# Reshaping a minibinder for an IrrE N-terminal-like domain

We start with a helical minibinder of 88 residues. It rests mainly its first and fourth helices against a largely helical surface of its target, an IrrE N-terminal-like domain-containing protein from Bacteroidales. Every structure and effect we discuss comes from a computer prediction of the complex, not from measurement.

Target sequence: MKIKWFESFPENPTNPARTDMQNGVIEINRQAYNLLPSHTKQFVIHHEMGHFVLKTLDECKADDYALSQMALKTKYSLRNHIDSVYLLARDDVKRKYHALMSVLTVMANLGDKEAIKLLQNR

Starting binder: MSKEEEIRNDMVLFVAFLLAKKDPSISLEERYEDVLDFFKKKKGGKSIDDMTFDEVIDLAVEYYKEKGLKPISKEEMKKIWEKLFGND

This is the structural model for those sequences.
């Protein structure tokens, strides 16, 4: 997997990154990417890696890949994940819901009592 | 968009998420729109942007009752919200 920097994406100037799955390249939009918080920059890289590693176009699966690579393994917190998805996917109700489910599932797996109660059929 | 407006919108999404988990008969997107419609009707057509945090929580409890579901307590909703969106 290679990382290739572009000054901008003329057709998608606000998109910070994209994956060329055929060539195994993560393409970075410098202008958009450099505006992101540090934790969201980390998210973007792992999210694009998720598309390649999982061979998927599914945004939610790529989000889960990013969470799995960083949460509990780095200083990327569960709140950082919510913040990152909500920043990048403001109008994508499905991705925002999925991120909540994923984070709550991690919390429940770690023994958080409120998350366990919430995820039980209530 | 202000920080308060984002919190209110995310609270609507949170409520829709809780119901979608309990009742998967409609999509998450349809659930979100249903929750938004419910909130607008209760506010007399006013924008959720004008709602306080406590008003959103109260409407969430009412929405659960309207759907025939037993809600989690307001205190538990607030605790989960603080864990996910709090400023600590």

On binder helix 1, Leu13 and Phe17 cover a target patch that includes Val93, Tyr97, Leu100 and Met101, while helix 2 adds Leu28 and Tyr32 alongside them. On helix 4, Leu84 and Phe85 meet the target's Ile82, Tyr86, Leu100, Val103 and Leu104. Nearby, the binder's backbone hydrogen-bonds to target Arg79. At each step we modify the best design so far, which we call the baseline.

## Step 1: F17R and L18K

Our first pair of replacements, F17R and L18K, is disfavored by the calculation. In the baseline, binder Phe17 lies against target Tyr97, Leu100, Met101 and Leu104, and binder Leu18 touches target Leu118. The variant cannot be placed reliably. Charges probably suit this greasy surface poorly, though we cannot apportion the blame. We keep the starting design.

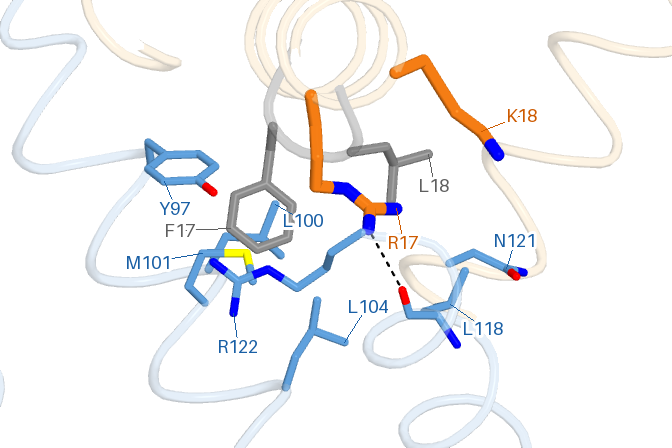
F17R and L18K near target Tyr97, Leu100, Met101, Leu104 and Leu118, with old side chains gray, new ones orange and target residues blue. Each close-up shows one of several predicted models, with close polar atoms joined by dashes; some don't hold up in repeat predictions, and the text doesn't count them.

## Step 2: K83L

K83L gives a better predicted binder and becomes the baseline. On helix 4, the lysine touches target Met107 and forms salt bridges with target Asp112 and Glu114. Leucine gives up those bridges, but keeps Met107 and the backbone hydrogen bond to target Arg79, and adds target Ala115. Nonpolar packing seems to be worth more here than the charge pairs.

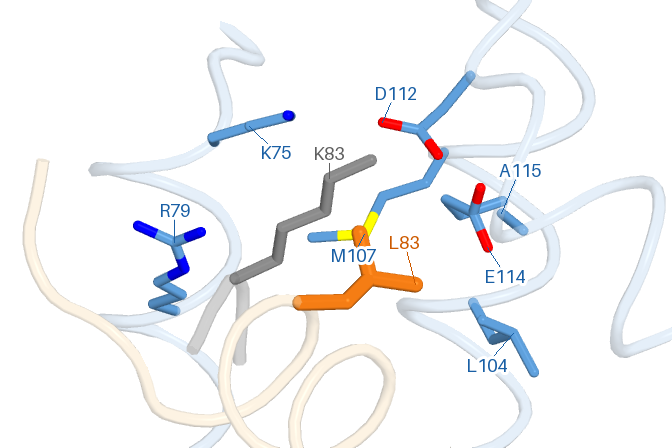
K83L among target Arg79, Met107, Asp112, Glu114 and Ala115.

## Step 3: L84M and D88E

Together, L84M and D88E score far below the baseline. Beforehand, binder Leu84 touches target Ile82, and the binder's terminal Asp88 pairs with target Arg79. Afterward, no trustworthy arrangement emerges. Both replacements keep their chemical class but lengthen the side chain, so fit may be the trouble at either site. We drop both.

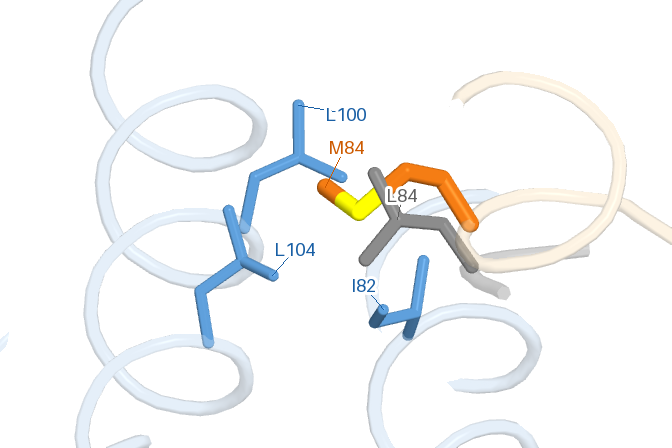
L84M beside target Ile82, Leu100 and Leu104.

## Step 4: E29S

On helix 2, E29S is expected to reduce affinity sharply. Binder Glu29 lies against target Lys94, and with serine the binder's position becomes uncertain. A short, neutral side chain plausibly lacks both the reach and the charge to engage that lysine. Glu29 stays.

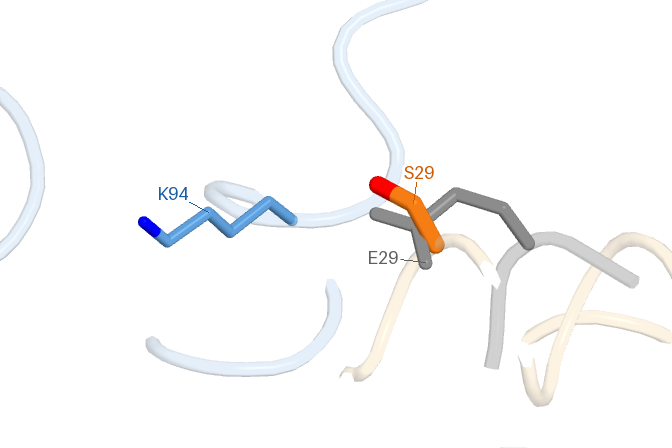
E29S next to target Lys94.

## Step 5: D88F

D88F underperforms in silico. The aspartate at the binder's tip makes a salt bridge with target Arg79, which phenylalanine cannot do. That loss is a reasonable explanation, although we have no dependable structure of the variant to check. We retain Asp88.

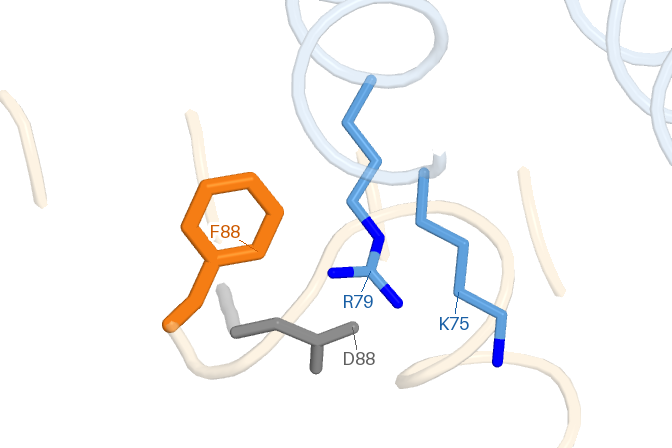
D88F near target Lys75 and Arg79, with the variant superimposed on the earlier design's pose.

## Step 6: E29G

Back on helix 2, E29G makes a poorer predicted binder, and we discard it. Glycine removes the side chain that meets target Lys94, and the docking is again unresolved. Both replacements here suggest that the glutamate is useful, but the contacts do not tell us why glycine, usually unkind to helices, costs less than serine.

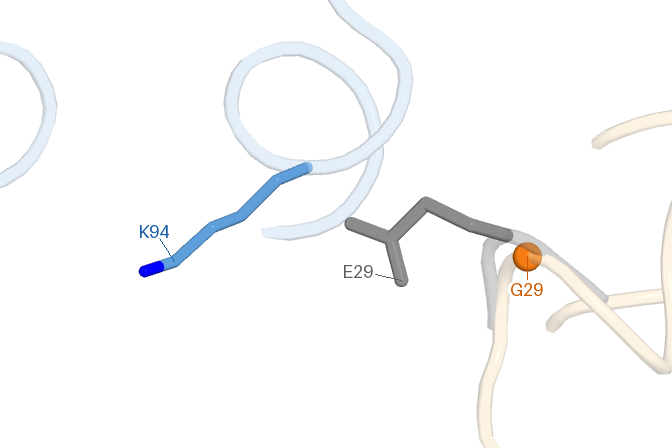
E29G next to target Lys94.

## Step 7: L83E

The calculation strongly disfavors L83E. Binder Leu83 sits against target Met107 and Ala115, whereas the glutamate variant finds no convincing placement. Glutamate would bring a negative charge near target Asp112 and Glu114, the acids that lysine pairs with. Poorer packing plus repulsion could explain why it fares worst here. Leucine remains.

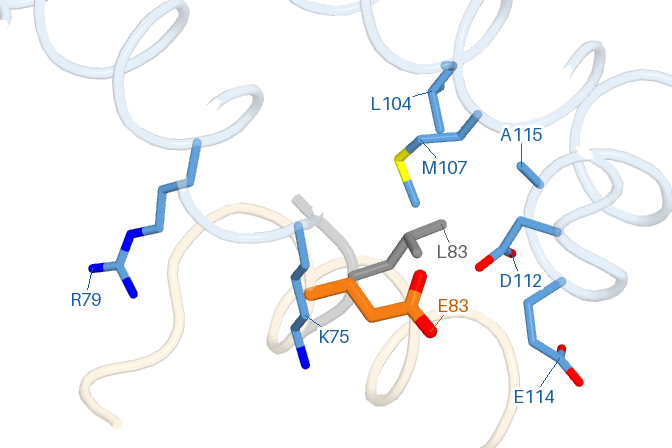
L83E among target Met107, Asp112, Glu114 and Ala115.

## Step 8: L13F

L13F outperforms the baseline in silico by a wide margin, and we carry it forward. In the baseline, this helix 1 leucine touches target Tyr86 and Lys96. Phenylalanine keeps both and also reaches target Val93, Tyr97 and Leu100, so the ring appears to fill the hollow more completely. Along the same helix, binder Glu6 and Asp10 gain salt bridges to target Arg90.

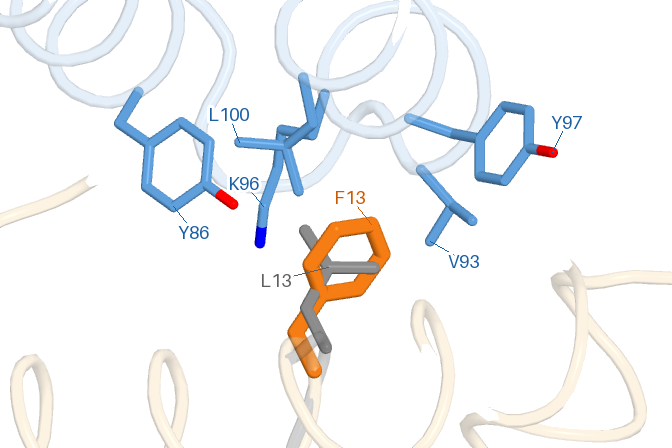
L13F among target Tyr86, Val93, Lys96, Tyr97 and Leu100.

## Step 9: E6R and F13L

Combining E6R with F13L gives a much poorer predicted binder, so neither is kept. Binder position 6 trades its salt bridge with target Arg90 for one with target Asp83, and binder Asp10 also loses its bridge to Arg90. Leucine at 13 lets go of target Tyr97 and Leu100. Since F13L undoes the previous step, it could account for the drop alone, and the share due to E6R is unknown.

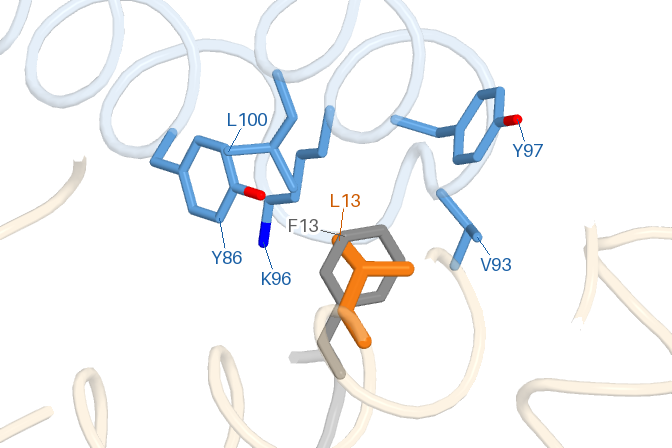
F13L among target Tyr86, Val93, Lys96, Tyr97 and Leu100.

## Step 10: E4K and D49E

The pair E4K and D49E is favored by the calculation, and both join the baseline. Binder position 4 is on helix 1 and position 49 is in a loop. Neither has a consistent contact with the target, before or after. The contacts therefore leave this gain unexplained, and we cannot credit either replacement alone.

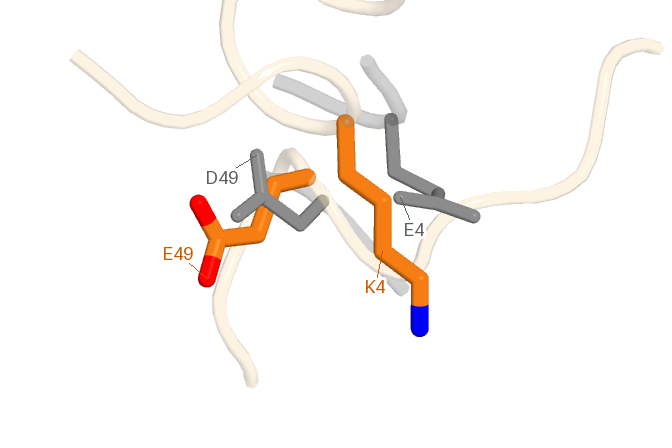
E4K and D49E, with no target residue close enough to show.

## Step 11: D50N

D50N scores about level with the baseline. Both aspartate and asparagine at this binder loop position lack a lasting partner on the target, so the charge seems to matter little. We stay with Asp50.

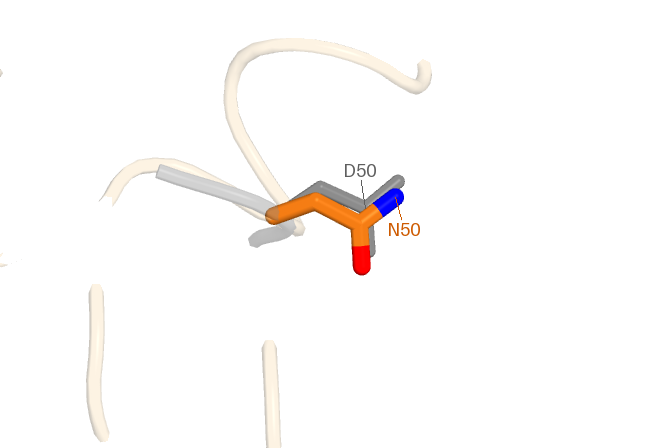
D50N, with no target residue near enough to draw.

## Step 12: E6W

E6W is expected to reduce affinity greatly. Binder Glu6 both touches target Arg90 and forms a salt bridge with it. Tryptophan preserves the touch but loses the bridge, and some helix 4 contacts rearrange. We infer that bulk is no substitute for negative charge here, and we keep the glutamate.

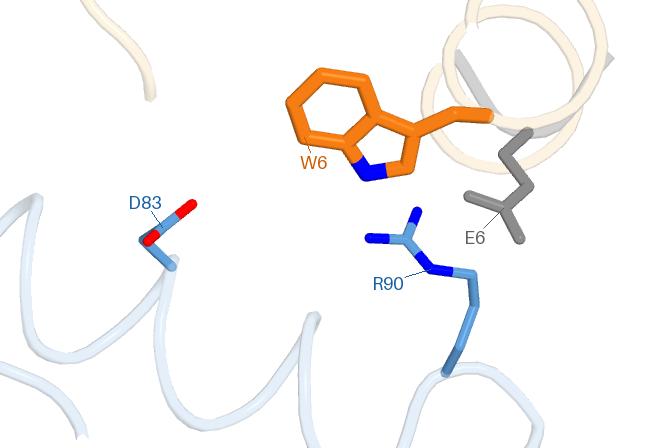
E6W beside target Asp83 and Arg90.

## Step 13: E82Q

With E82Q, predicted binding is essentially unchanged. This helix 4 residue hydrogen-bonds to target Arg79 through its backbone, and glutamine does the same, which likely explains the indifference. The baseline keeps Glu82.

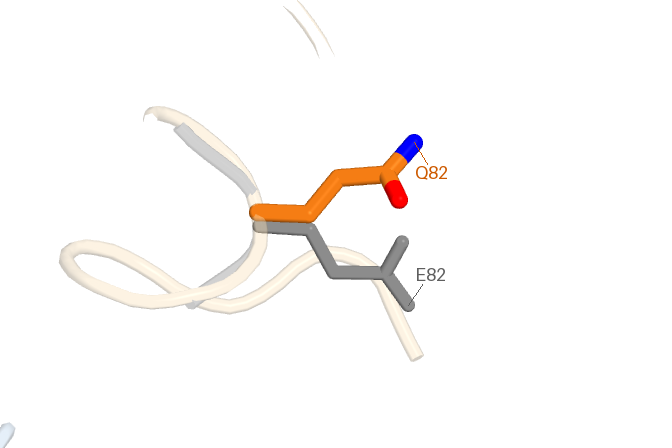
E82Q, with no target residue within drawing range.

## Step 14: L28I

L28I scores above the baseline and is adopted. Either side chain on helix 2 contacts target Val93 and Tyr97, so the visible differences lie elsewhere. Binder Glu29 picks up target Lys94, binder Tyr32 picks up target Val93, and binder Asp88 gains a backbone hydrogen bond to target Tyr76. Isoleucine branches closer to the backbone, which may subtly reseat the helix.

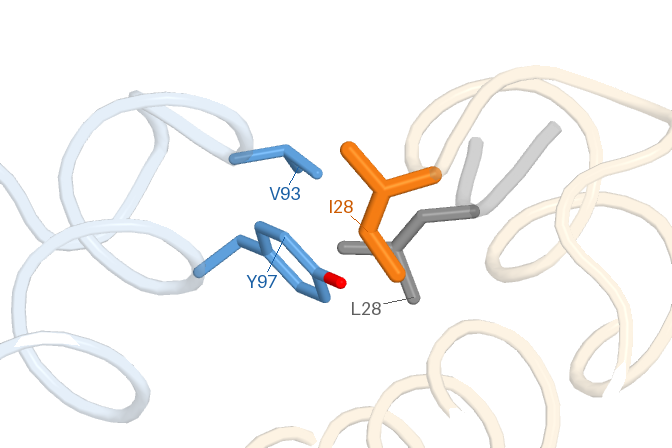
L28I against target Val93 and Tyr97.

## Step 15: L84I

The same exchange on helix 4, L84I, underperforms badly in silico. Leucine contacts target Ile82 and Leu104, while isoleucine contacts Ile82 and Leu100. Some new contacts appear elsewhere, but binder Asp10 leaves target Tyr86, and binder Lys21 loses its hold on target Leu119. Side-chain shape here may influence how the whole binder sits. We keep Leu84.

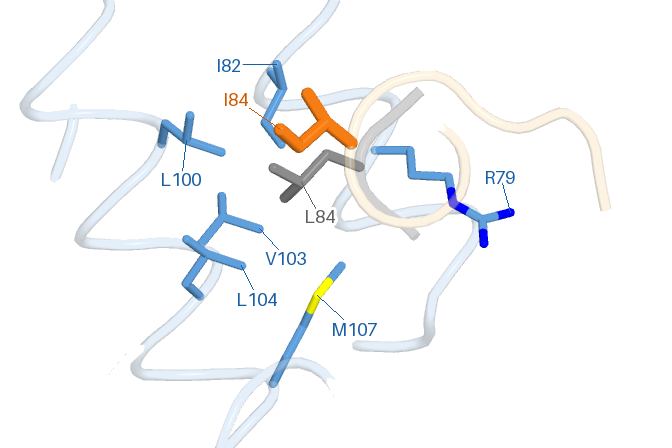
L84I among target Ile82, Leu100, Val103 and Leu104.

## Step 16: F13K

F13K is heavily disfavored by the calculation. Of the ring's target partners, Tyr86, Val93, Lys96, Tyr97 and Leu100, lysine retains only Lys96, putting two positive charges close together. The binder's salt bridges to target Arg90 vanish too. Taken with the leucine results, this suggests a site that prefers a large nonpolar ring, and Phe13 stays.

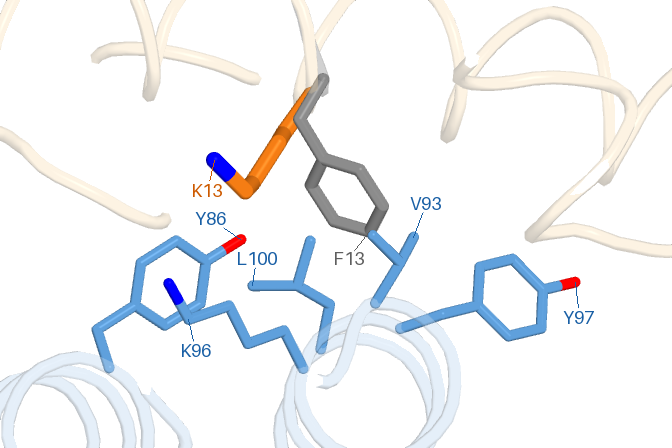
F13K among target Tyr86, Val93, Lys96, Tyr97 and Leu100.

## Step 17: I7R and E76R

I7R and E76R together leave predicted affinity about where it is. Binder position 7 has no persistent target contact in either form. On helix 4, Glu76 pairs with target Lys117 while sitting near target Glu114, and arginine swaps the attraction and the repulsion. That may be an even trade, although binder Asp88 also loses its polar contacts and opposing effects could be hidden. Neither replacement goes forward.

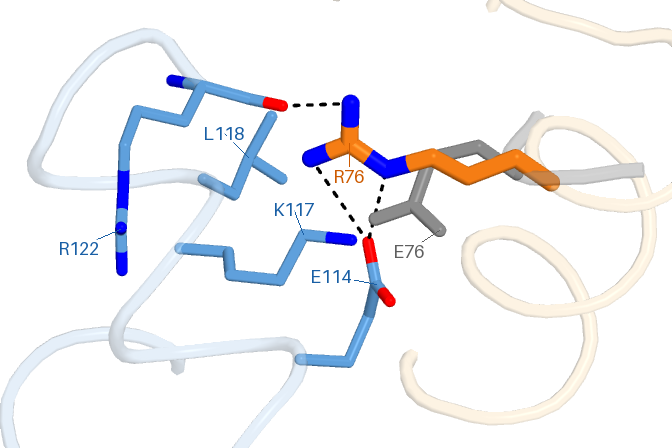
E76R near target Glu114, Lys117 and Leu118.

## Step 18: G86W

G86W scores far below the baseline. In the loop after helix 4, the glycine's backbone hydrogen-bonds to target Arg79. Tryptophan loses that bond and only grazes the arginine, while several contacts shift elsewhere. Glycine probably permits a close approach or backbone turn that a bulky residue cannot manage, and we retain it.

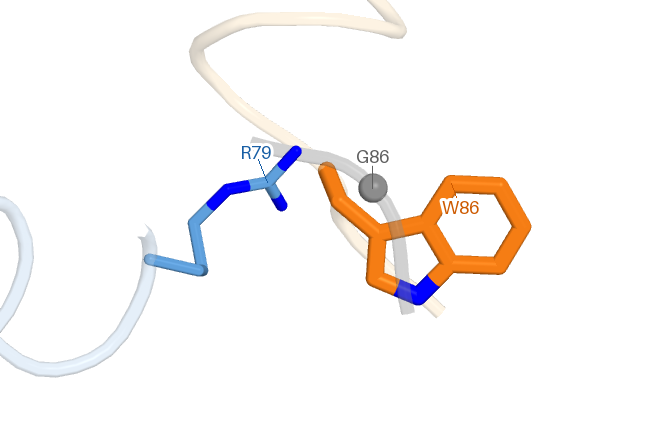
G86W beside target Arg79.

## Step 19: N87E

N87E performs much like the baseline in silico. The binder's loop asparagine only brushes target Tyr76 and Arg79, and glutamate holds no regular contact. Binder Asp88 loses its hydrogen bond to Tyr76, while binder Ile80 gains target Glu114. Position 87 looks peripheral, and we leave it as asparagine.

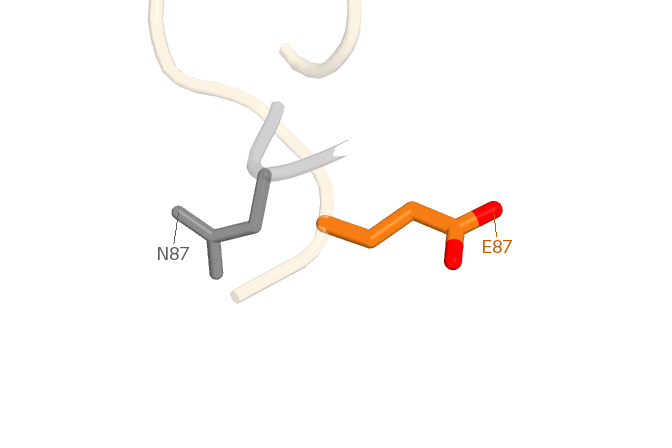
N87E, with the old binder superimposed on the new pose and no target residue close enough to show.

## The design with E4K, L13F, L28I, D49E and K83L

Our best design is the baseline from step 14, which carries these five replacements. It is a far better predicted binder than the starting design, and its interface is modelled with confidence.

Final binder: MSKKEEIRNDMVFFVAFLLAKKDPSISIEERYEDVLDFFKKKKGGKSIEDMTFDEVIDLAVEYYKEKGLKPISKEEMKKIWELLFGND

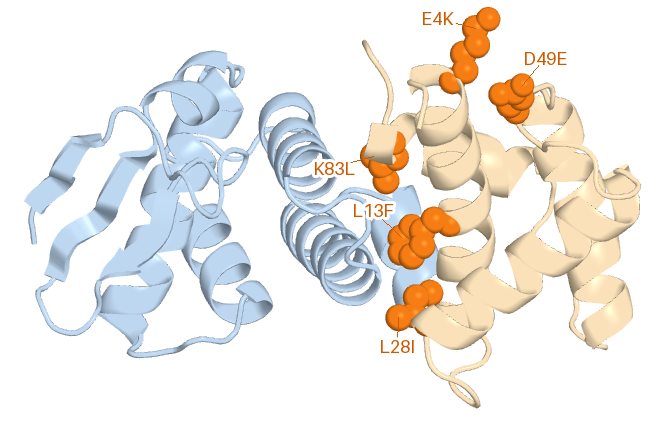
The whole final complex, with the target pale blue, the binder pale orange and side chains that differ from the start as orange spheres.

## What this target wants from a binder

The predictions favor a nonpolar center with well-matched shapes. On helix 1, that means an aromatic ring at binder position 13, among target Tyr86, Val93, Tyr97 and Leu100, with binder Phe17 covering target Met101 and Leu104 beside it. On helix 2, isoleucine is preferred to leucine at 28. On helix 4, the calculation favors leucine at 83 against target Met107 and Ala115, and leucine at 84 against target Ile82 and Leu104.

Around that center, the predictions favor binder acids facing the target's basic residues: Glu6 and Asp10 toward Arg90, Glu29 toward Lys94, and Asp88 toward Arg79. They also favor glycine at binder position 86, whose backbone helps hold Arg79. Binder positions 50, 82 and 87 tolerate the polar replacements we see here.

The changes to avoid, by these predictions, are putting charge into the nonpolar center, removing the acids at 6, 29 or 88, and adding bulk at 86. Even a conservative replacement needs checking, since exchanging leucine for isoleucine is expected to enhance affinity at 28 and reduce it greatly at 84.